Scientist: What is the target?

Colleague: The psi subunit of DNA polymerase III, part of the bacterial clamp loader. The site is mostly helical, with some adjoining loop residues.

Scientist: The target sequence is: MTSRRDWQLQQLGITQWSLRRPGALQGEIAISLPEHIRLVMVAETPPSLTEPLISDILRALAVTPDQVLQLTPERVAMLPQDSRCNSWRLGTEASLPLAGAQVSTPAFDELQTSAPARRALWQQICAHEHDFYPQHG

The starting binder, a nanobody, is: QVQLVETGGGLVQAGGSLRLSCATSGFIFNALFVGWYRQAPGKERELVASIFMGGSIYYADSVKGRFTISRDNAKNTISLEMNSLKPDDTAVYYCNIIDLETGRESNWGQGTQVTVSS

Backbone model:
Amino acid sequence: MTSRRDWQLQQLGITQWSLRRPGALQGEIAISLPEHIRLVMVAETPPSLTEPLISDILRALAVTPDQVLQLTPERVAMLPQDSRCNSWRLGTEASLPLAGAQVSTPAFDELQTSAPARRALWQQICAHEHDFYPQHG
Amino acid sequence: QVQLVETGGGLVQAGGSLRLSCATSGFIFNALFVGWYRQAPGKERELVASIFMGGSIYYADSVKGRFTISRDNAKNTISLEMNSLKPDDTAVYYCNIIDLETGRESNWGQGTQVTVSS
Repeated sequence: MTSRRDWQLQQLGITQWSLRRPGALQGEIAISLPEHIRLVMVAETPPSLTEPLISDILRALAVTPDQVLQLTPERVAMLPQDSRCNSWRLGTEASLPLAGAQVSTPAFDELQTSAPARRALWQQICAHEHDFYPQHG
Repeated sequence: QVQLVETGGGLVQAGGSLRLSCATSGFIFNALFVGWYRQAPGKERELVASIFMGGSIYYADSVKGRFTISRDNAKNTISLEMNSLKPDDTAVYYCNIIDLETGRESNWGQGTQVTVSS
């Protein structure tokens, strides 16, 4: 208890609900993973989803831009435990706490200029094709 | 750069069938991914069916059980057999590949129009 007023507000429970997202406990604030999200894209500076290369990849994955959640490495740790979603790291090697396929590339600027990097991305997608293209009976 | 030409579109009544074909200047077994896409007026182009280099096949839920994608390596063509067509299938259909050399989609062709009347 830092003060009497803080203690009294805590007993009422009103302010705590409205302030659960203050910056003082930023690491404890959960980011929801909506059920319609099919891809988590992780980069220090996420590229625009309208970039031609990104649009082409999403189209081939049958993923629309509204099904993509773009996060920094710091924010991906805020996802609920046991979250399941395919993910794509750009320019980071941080381990992601996500079930599903995890693919990795260099940062977007290098991906744009490097055909080997683009080929390696697609080879990873192919290796996890059942995760990216779930088959239904 | 791989060039693609789509054929086989046309006007068909609901419940009918069409077979689309895609001729390509590259070898389709060297593509990382081959796919059929469609674009209805005012909508984004969407993947309809695809084949990975390893042979796995994907269908969008809207066409599953009605459409069949295939490839013919000897003729170097990709085909889409469309059965039980619905008015909602009306679109321009495109084939495309992910080119092995560039790791990017090839140039888009002009597509072939499919119109399904009720």

Colleague: Numbering runs sequentially along each chain, without an antibody scheme. All the structures and outcomes here are model predictions, untested by experiment.

Scientist: In the binder, is L to R at position 100 with T to S at 102 expected to bind worse?

Colleague: Yes, far worse. These CDR3 residues originally graze target R119 and form a backbone hydrogen bond with target R118, respectively. The variant has no reliable pose. Another arginine may be repelled here, though neither substitution is isolated.

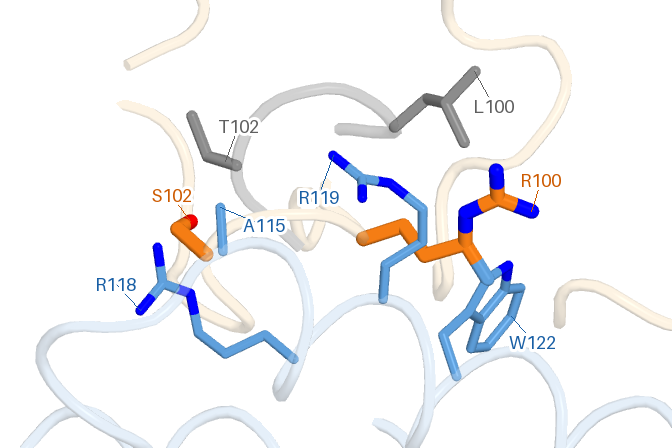
L100R and T102S near target R118 and R119, with old side chains gray, new ones orange and target residues blue. Each close-up shows one of several predicted models, with close polar atoms joined by dashes; the discussion ignores those that don't recur across predictions.

Scientist: Is L to A at 32 with E to G at 105 predicted to be worse than the start?

Colleague: No, it's better, and becomes the working design. In CDR1, alanine still touches target W122. In CDR3, glycine gives up a salt bridge to target R59 but replaces a like-charge contact with target D56 with a backbone hydrogen bond. Either substitution could be responsible.

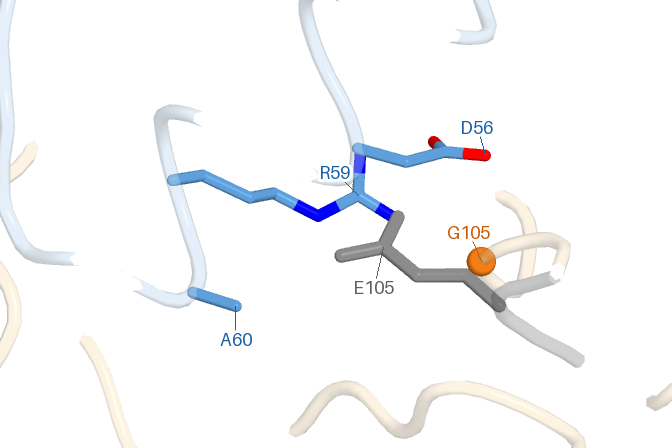
E105G near target D56, R59 and A60.

Scientist: Does S to H at 56 with G to E at 103 make a stronger predicted binder?

Colleague: No, much weaker. In CDR2, histidine rests against target E129 and Y133 but lacks serine's hydrogen bonds to E129. In CDR3, glutamate loses glycine's backbone bond to target W122 and finds no steady partner.

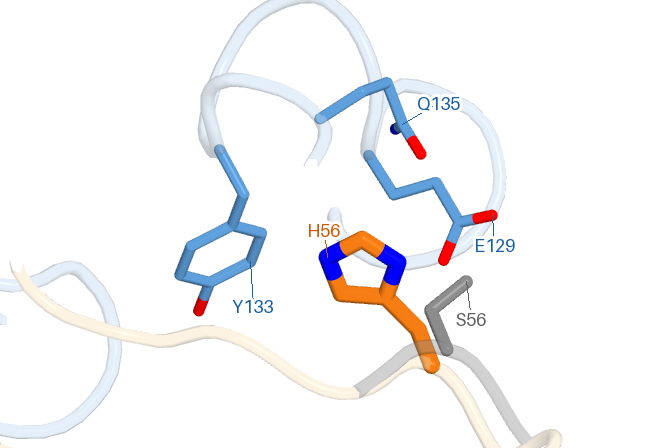
S56H near target E129 and Y133.

Scientist: Up, down or flat: where does predicted binding go with F to K at 52 and N to D at 96?

Colleague: Sharply down. Lysine in CDR2 keeps contact with target E129 and Y133 but loses I125 and C126. At 96, a hydrogen bond to target R59 becomes a salt bridge, which apparently cannot offset the lost hydrophobic packing.

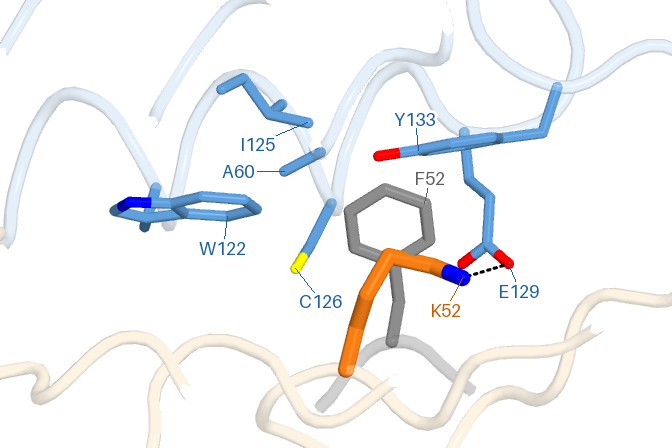
F52K near target I125, C126, E129 and Y133.

Scientist: How would you classify the modelled effect of I to F at 98 with L to T at 100?

Colleague: Greatly decreased binding. Phenylalanine in CDR3 adds target A60 to its contacts with D56 and W122, while threonine trades packing on target R119 for a backbone bond. Binder G103 loses its bond to W122, so the larger ring may unsettle the loop.

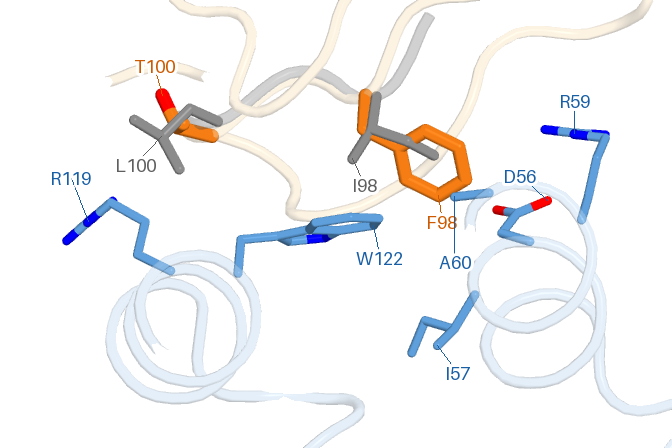
I98F and L100T near target D56, A60, R119 and W122.

Scientist: Does I to V at 98 with G to E at 105 loosen the predicted hold?

Colleague: No, it becomes firmer, and this is now the working design. Valine keeps target W122 but leaves D56, while binder F33 gains W122. The restored glutamate sits by the like-charged D56 again, so the earlier gain probably didn't depend on removing that charge.

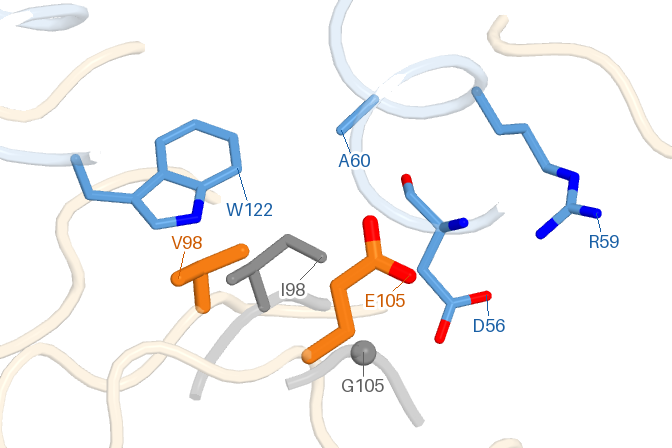
I98V and G105E near target D56 and W122.

Scientist: Is S to Y at 50 expected to bind worse?

Colleague: Yes, far worse. This CDR2 serine only brushes target Y133, and with tyrosine no dependable pose emerges. There is probably no room for a ring.

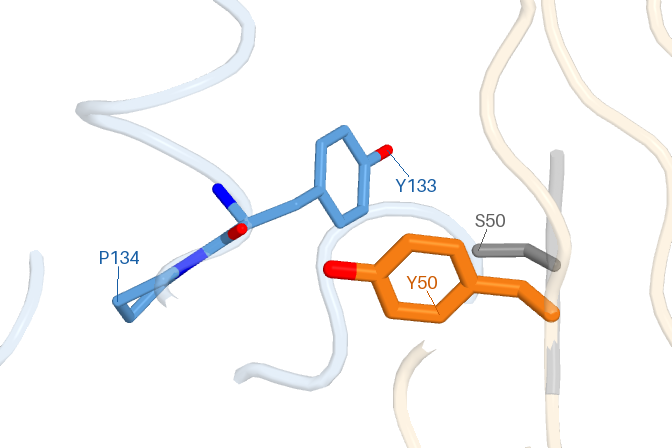
S50Y near target Y133 and P134.

Scientist: Is L to N at 100 with G to S at 103 predicted to be worse than the working design?

Colleague: Yes, much worse. Asparagine loses the backbone bond leucine now makes to target R119. Serine goes beyond glycine's light touch, contacting target I57, R118 and W122 and hydrogen-bonding to W122. But binder F33 loses W122 and binder R45 loses target R59, suggesting a poorer overall fit.

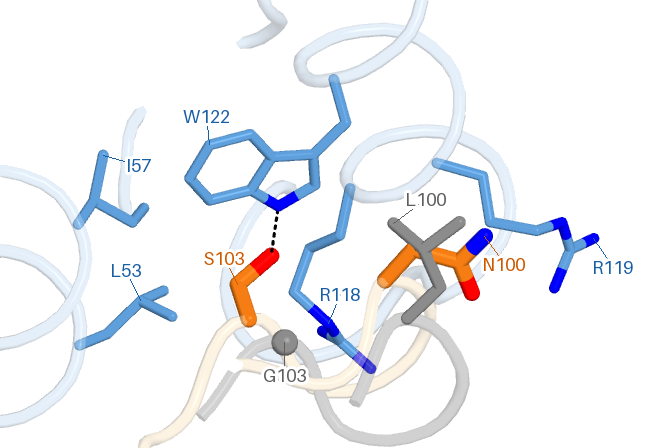
L100N and G103S near target I57, R118, R119 and W122, with the old binder laid onto the new pose.

Scientist: Does L to F at 100 alone make a stronger predicted binder?

Colleague: No, weaker. The ring lies against target R119 and Q123, but the backbone bond to R119 goes, as does binder R45's contact with target R59.

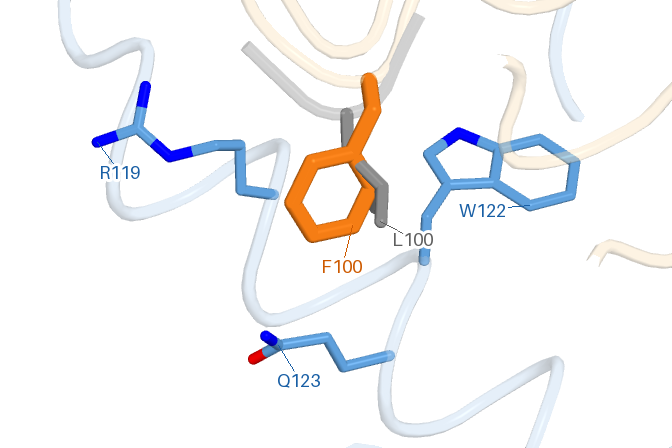
L100F near target R119, W122 and Q123.

Scientist: Which way does G to W at 103 move predicted binding?

Colleague: Far down. Glycine lightly touches target R118, R119 and W122, whereas tryptophan leaves no credible pose. The loop may need glycine's smallness or flexibility.

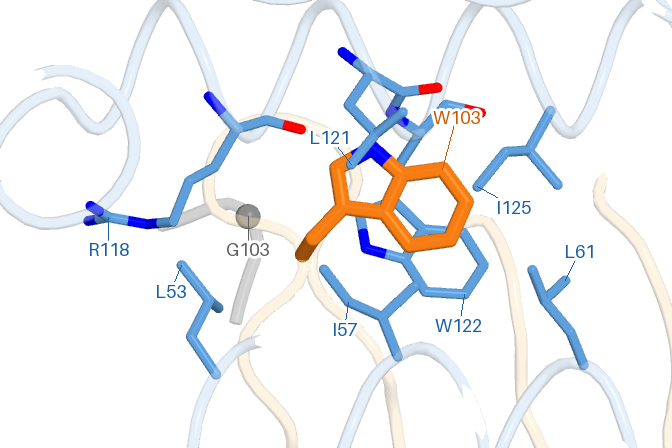
G103W near target R118 and W122, with the variant laid onto the earlier design's pose.

Scientist: With N to S at 30 and L to F at 100, is modelled binding increased, decreased or unchanged?

Colleague: Decreased. Neither residue at 30, in CDR1, steadily touches the target. Phenylalanine keeps the backbone bond to target R119 and packs against R119, W122 and Q123, so the contacts don't explain the drop.

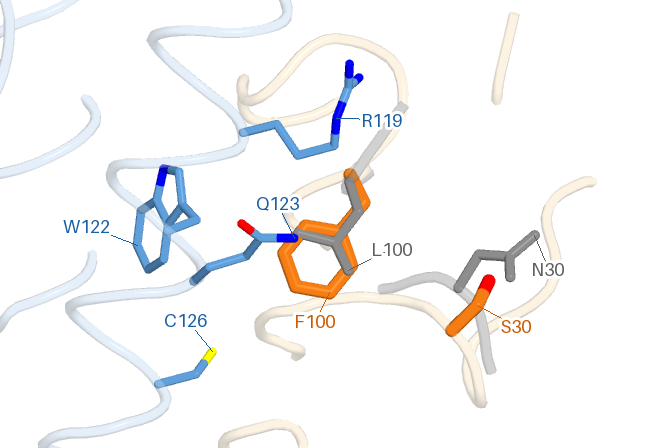
N30S and L100F, with target R119, W122 and Q123.

Scientist: Does T to E at 102 reduce the predicted hold?

Colleague: No, it tightens, and the substitution joins the working design. Glutamate keeps threonine's backbone bond to target R118 and adds a salt bridge to it. That charge pairing likely explains the gain.

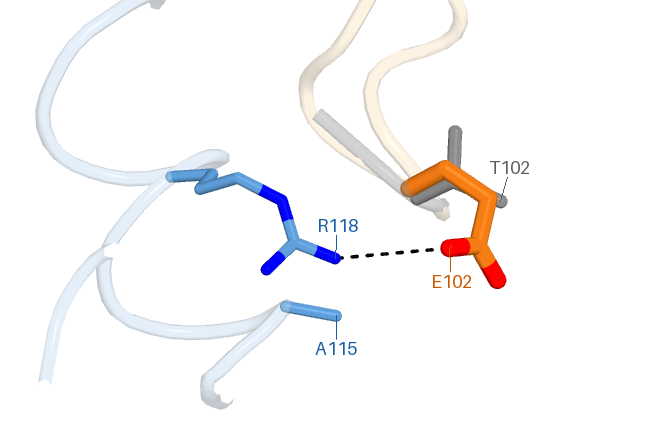
T102E near target A115 and R118.

Scientist: Is F to L at 33 with L to F at 100 expected to bind worse?

Colleague: Yes, far worse. In the working design, F33 in CDR1 rests on target A60 and W122, and L100 on target R119. The variant has no trustworthy pose. Losing the ring at 33 may matter, but it isn't tried alone.

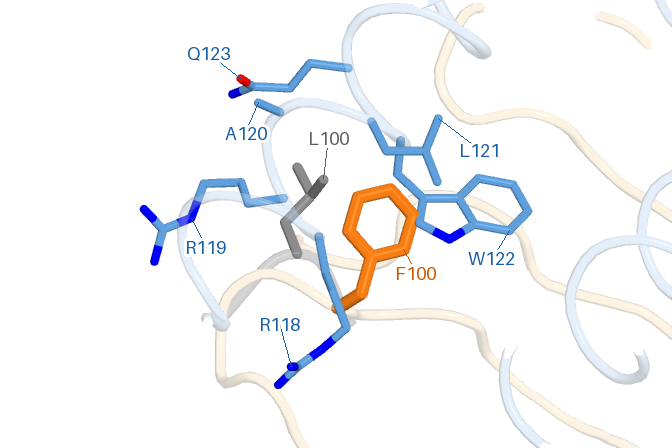
L100F near target R119 and W122, with the variant laid onto the earlier design's pose.

Scientist: Is M to L at 53 with L to F at 100 a worse predicted binder?

Colleague: Yes, by a lot. In CDR2, methionine grazes target C126 and E129, while its replacement meets W122. Residue 100 moves from target R119 to I57, A60, L121 and W122, perhaps displacing binder F33, which loses W122.

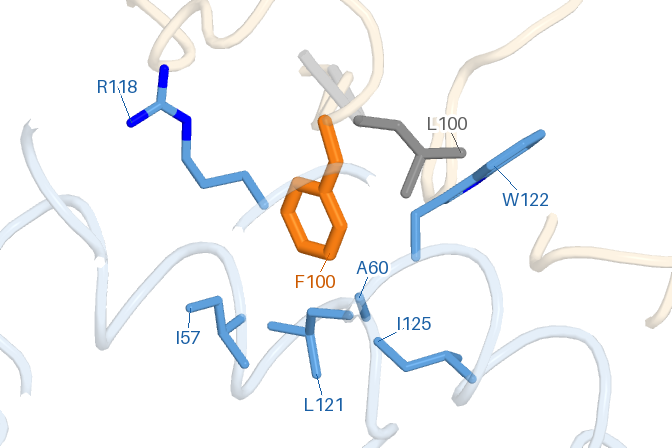
L100F near target I57, A60, L121 and W122, with the old binder laid onto the new pose.

Scientist: Is F to S at 29 with M to L at 53 predicted to bind more strongly?

Colleague: No, about equally, so the working design stays. Position 29 in CDR1 has no steady contact either way, and 53 loses its faint ones. Binder S50 loses a hydrogen bond to target Y133, and binder G54 and S56 their backbone bonds to target E129, so these seem dispensable.

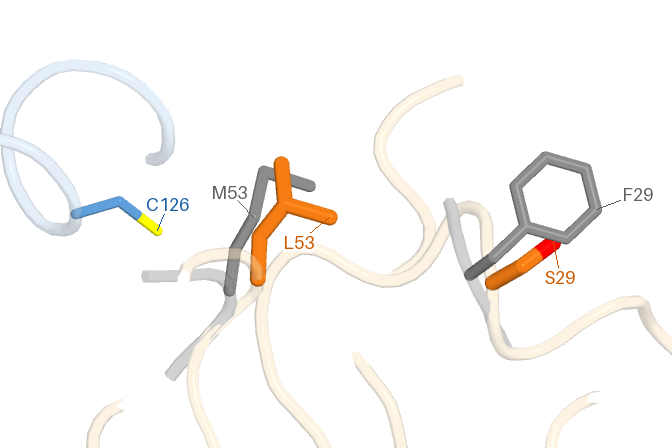
F29S and M53L, with target C126.

Scientist: Is predicted binding up, down or flat with G to R at 103?

Colleague: Steeply down. Of glycine's light contacts, arginine keeps only target R118. The pose shifts, and binder F33 leaves target A60 and W122. Bulk seems a likelier cause than charge alone, since glutamate and tryptophan variants also fare badly.

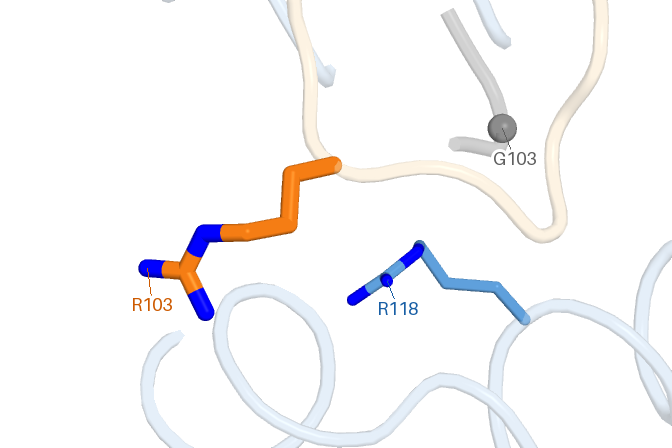
G103R near target R118, with the old binder laid onto the new pose.

Scientist: What is the modelled effect of L to F at 100, now with E102 present?

Colleague: Binding is greatly decreased. Leucine packs against target R119, whereas the ring only skims R119 and W122. Its contacts vary between variants, so the ring may simply fit this loop poorly.

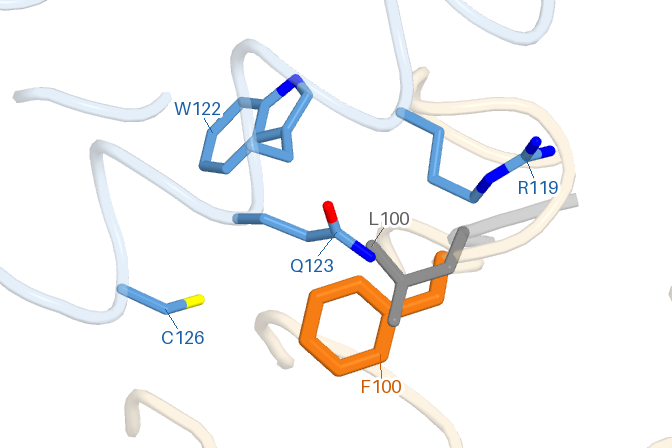
L100F near target R119, W122 and Q123.

Scientist: Which design comes out best?

Colleague: The one with A32, V98 and E102, which has a confident modelled interface and is predicted to bind far better than the start: QVQLVETGGGLVQAGGSLRLSCATSGFIFNAAFVGWYRQAPGKERELVASIFMGGSIYYADSVKGRFTISRDNAKNTISLEMNSLKPDDTAVYYCNIVDLEEGRESNWGQGTQVTVSS

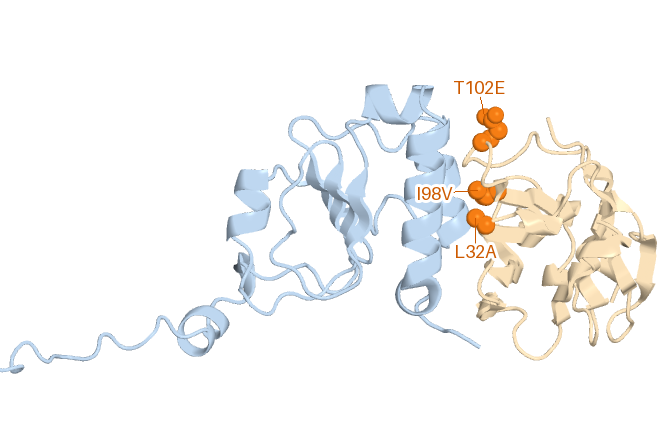
The final complex, with the target pale blue, the binder pale orange and side chains differing from the start as orange spheres.

Scientist: What does this target want from a binder?

Colleague: The predictions favor compact hydrophobic residues, binder A32 and V98, against target W122, alongside the ring of F33. They favor aromatic F52 over target I125, C126 and Y133, leucine at 100 against target R119, and glutamate at 102 paired with target R118. Small polar serines suit 50 and 56, beside target Y133 and E129, and glycine suits 103. They disfavor bulk at 50 or 103 and phenylalanine at 100. Evidence for the choices at 32, 33, 52, 56 and 98 comes only from paired substitutions, and extra contacts alone are no sign of better predicted binding.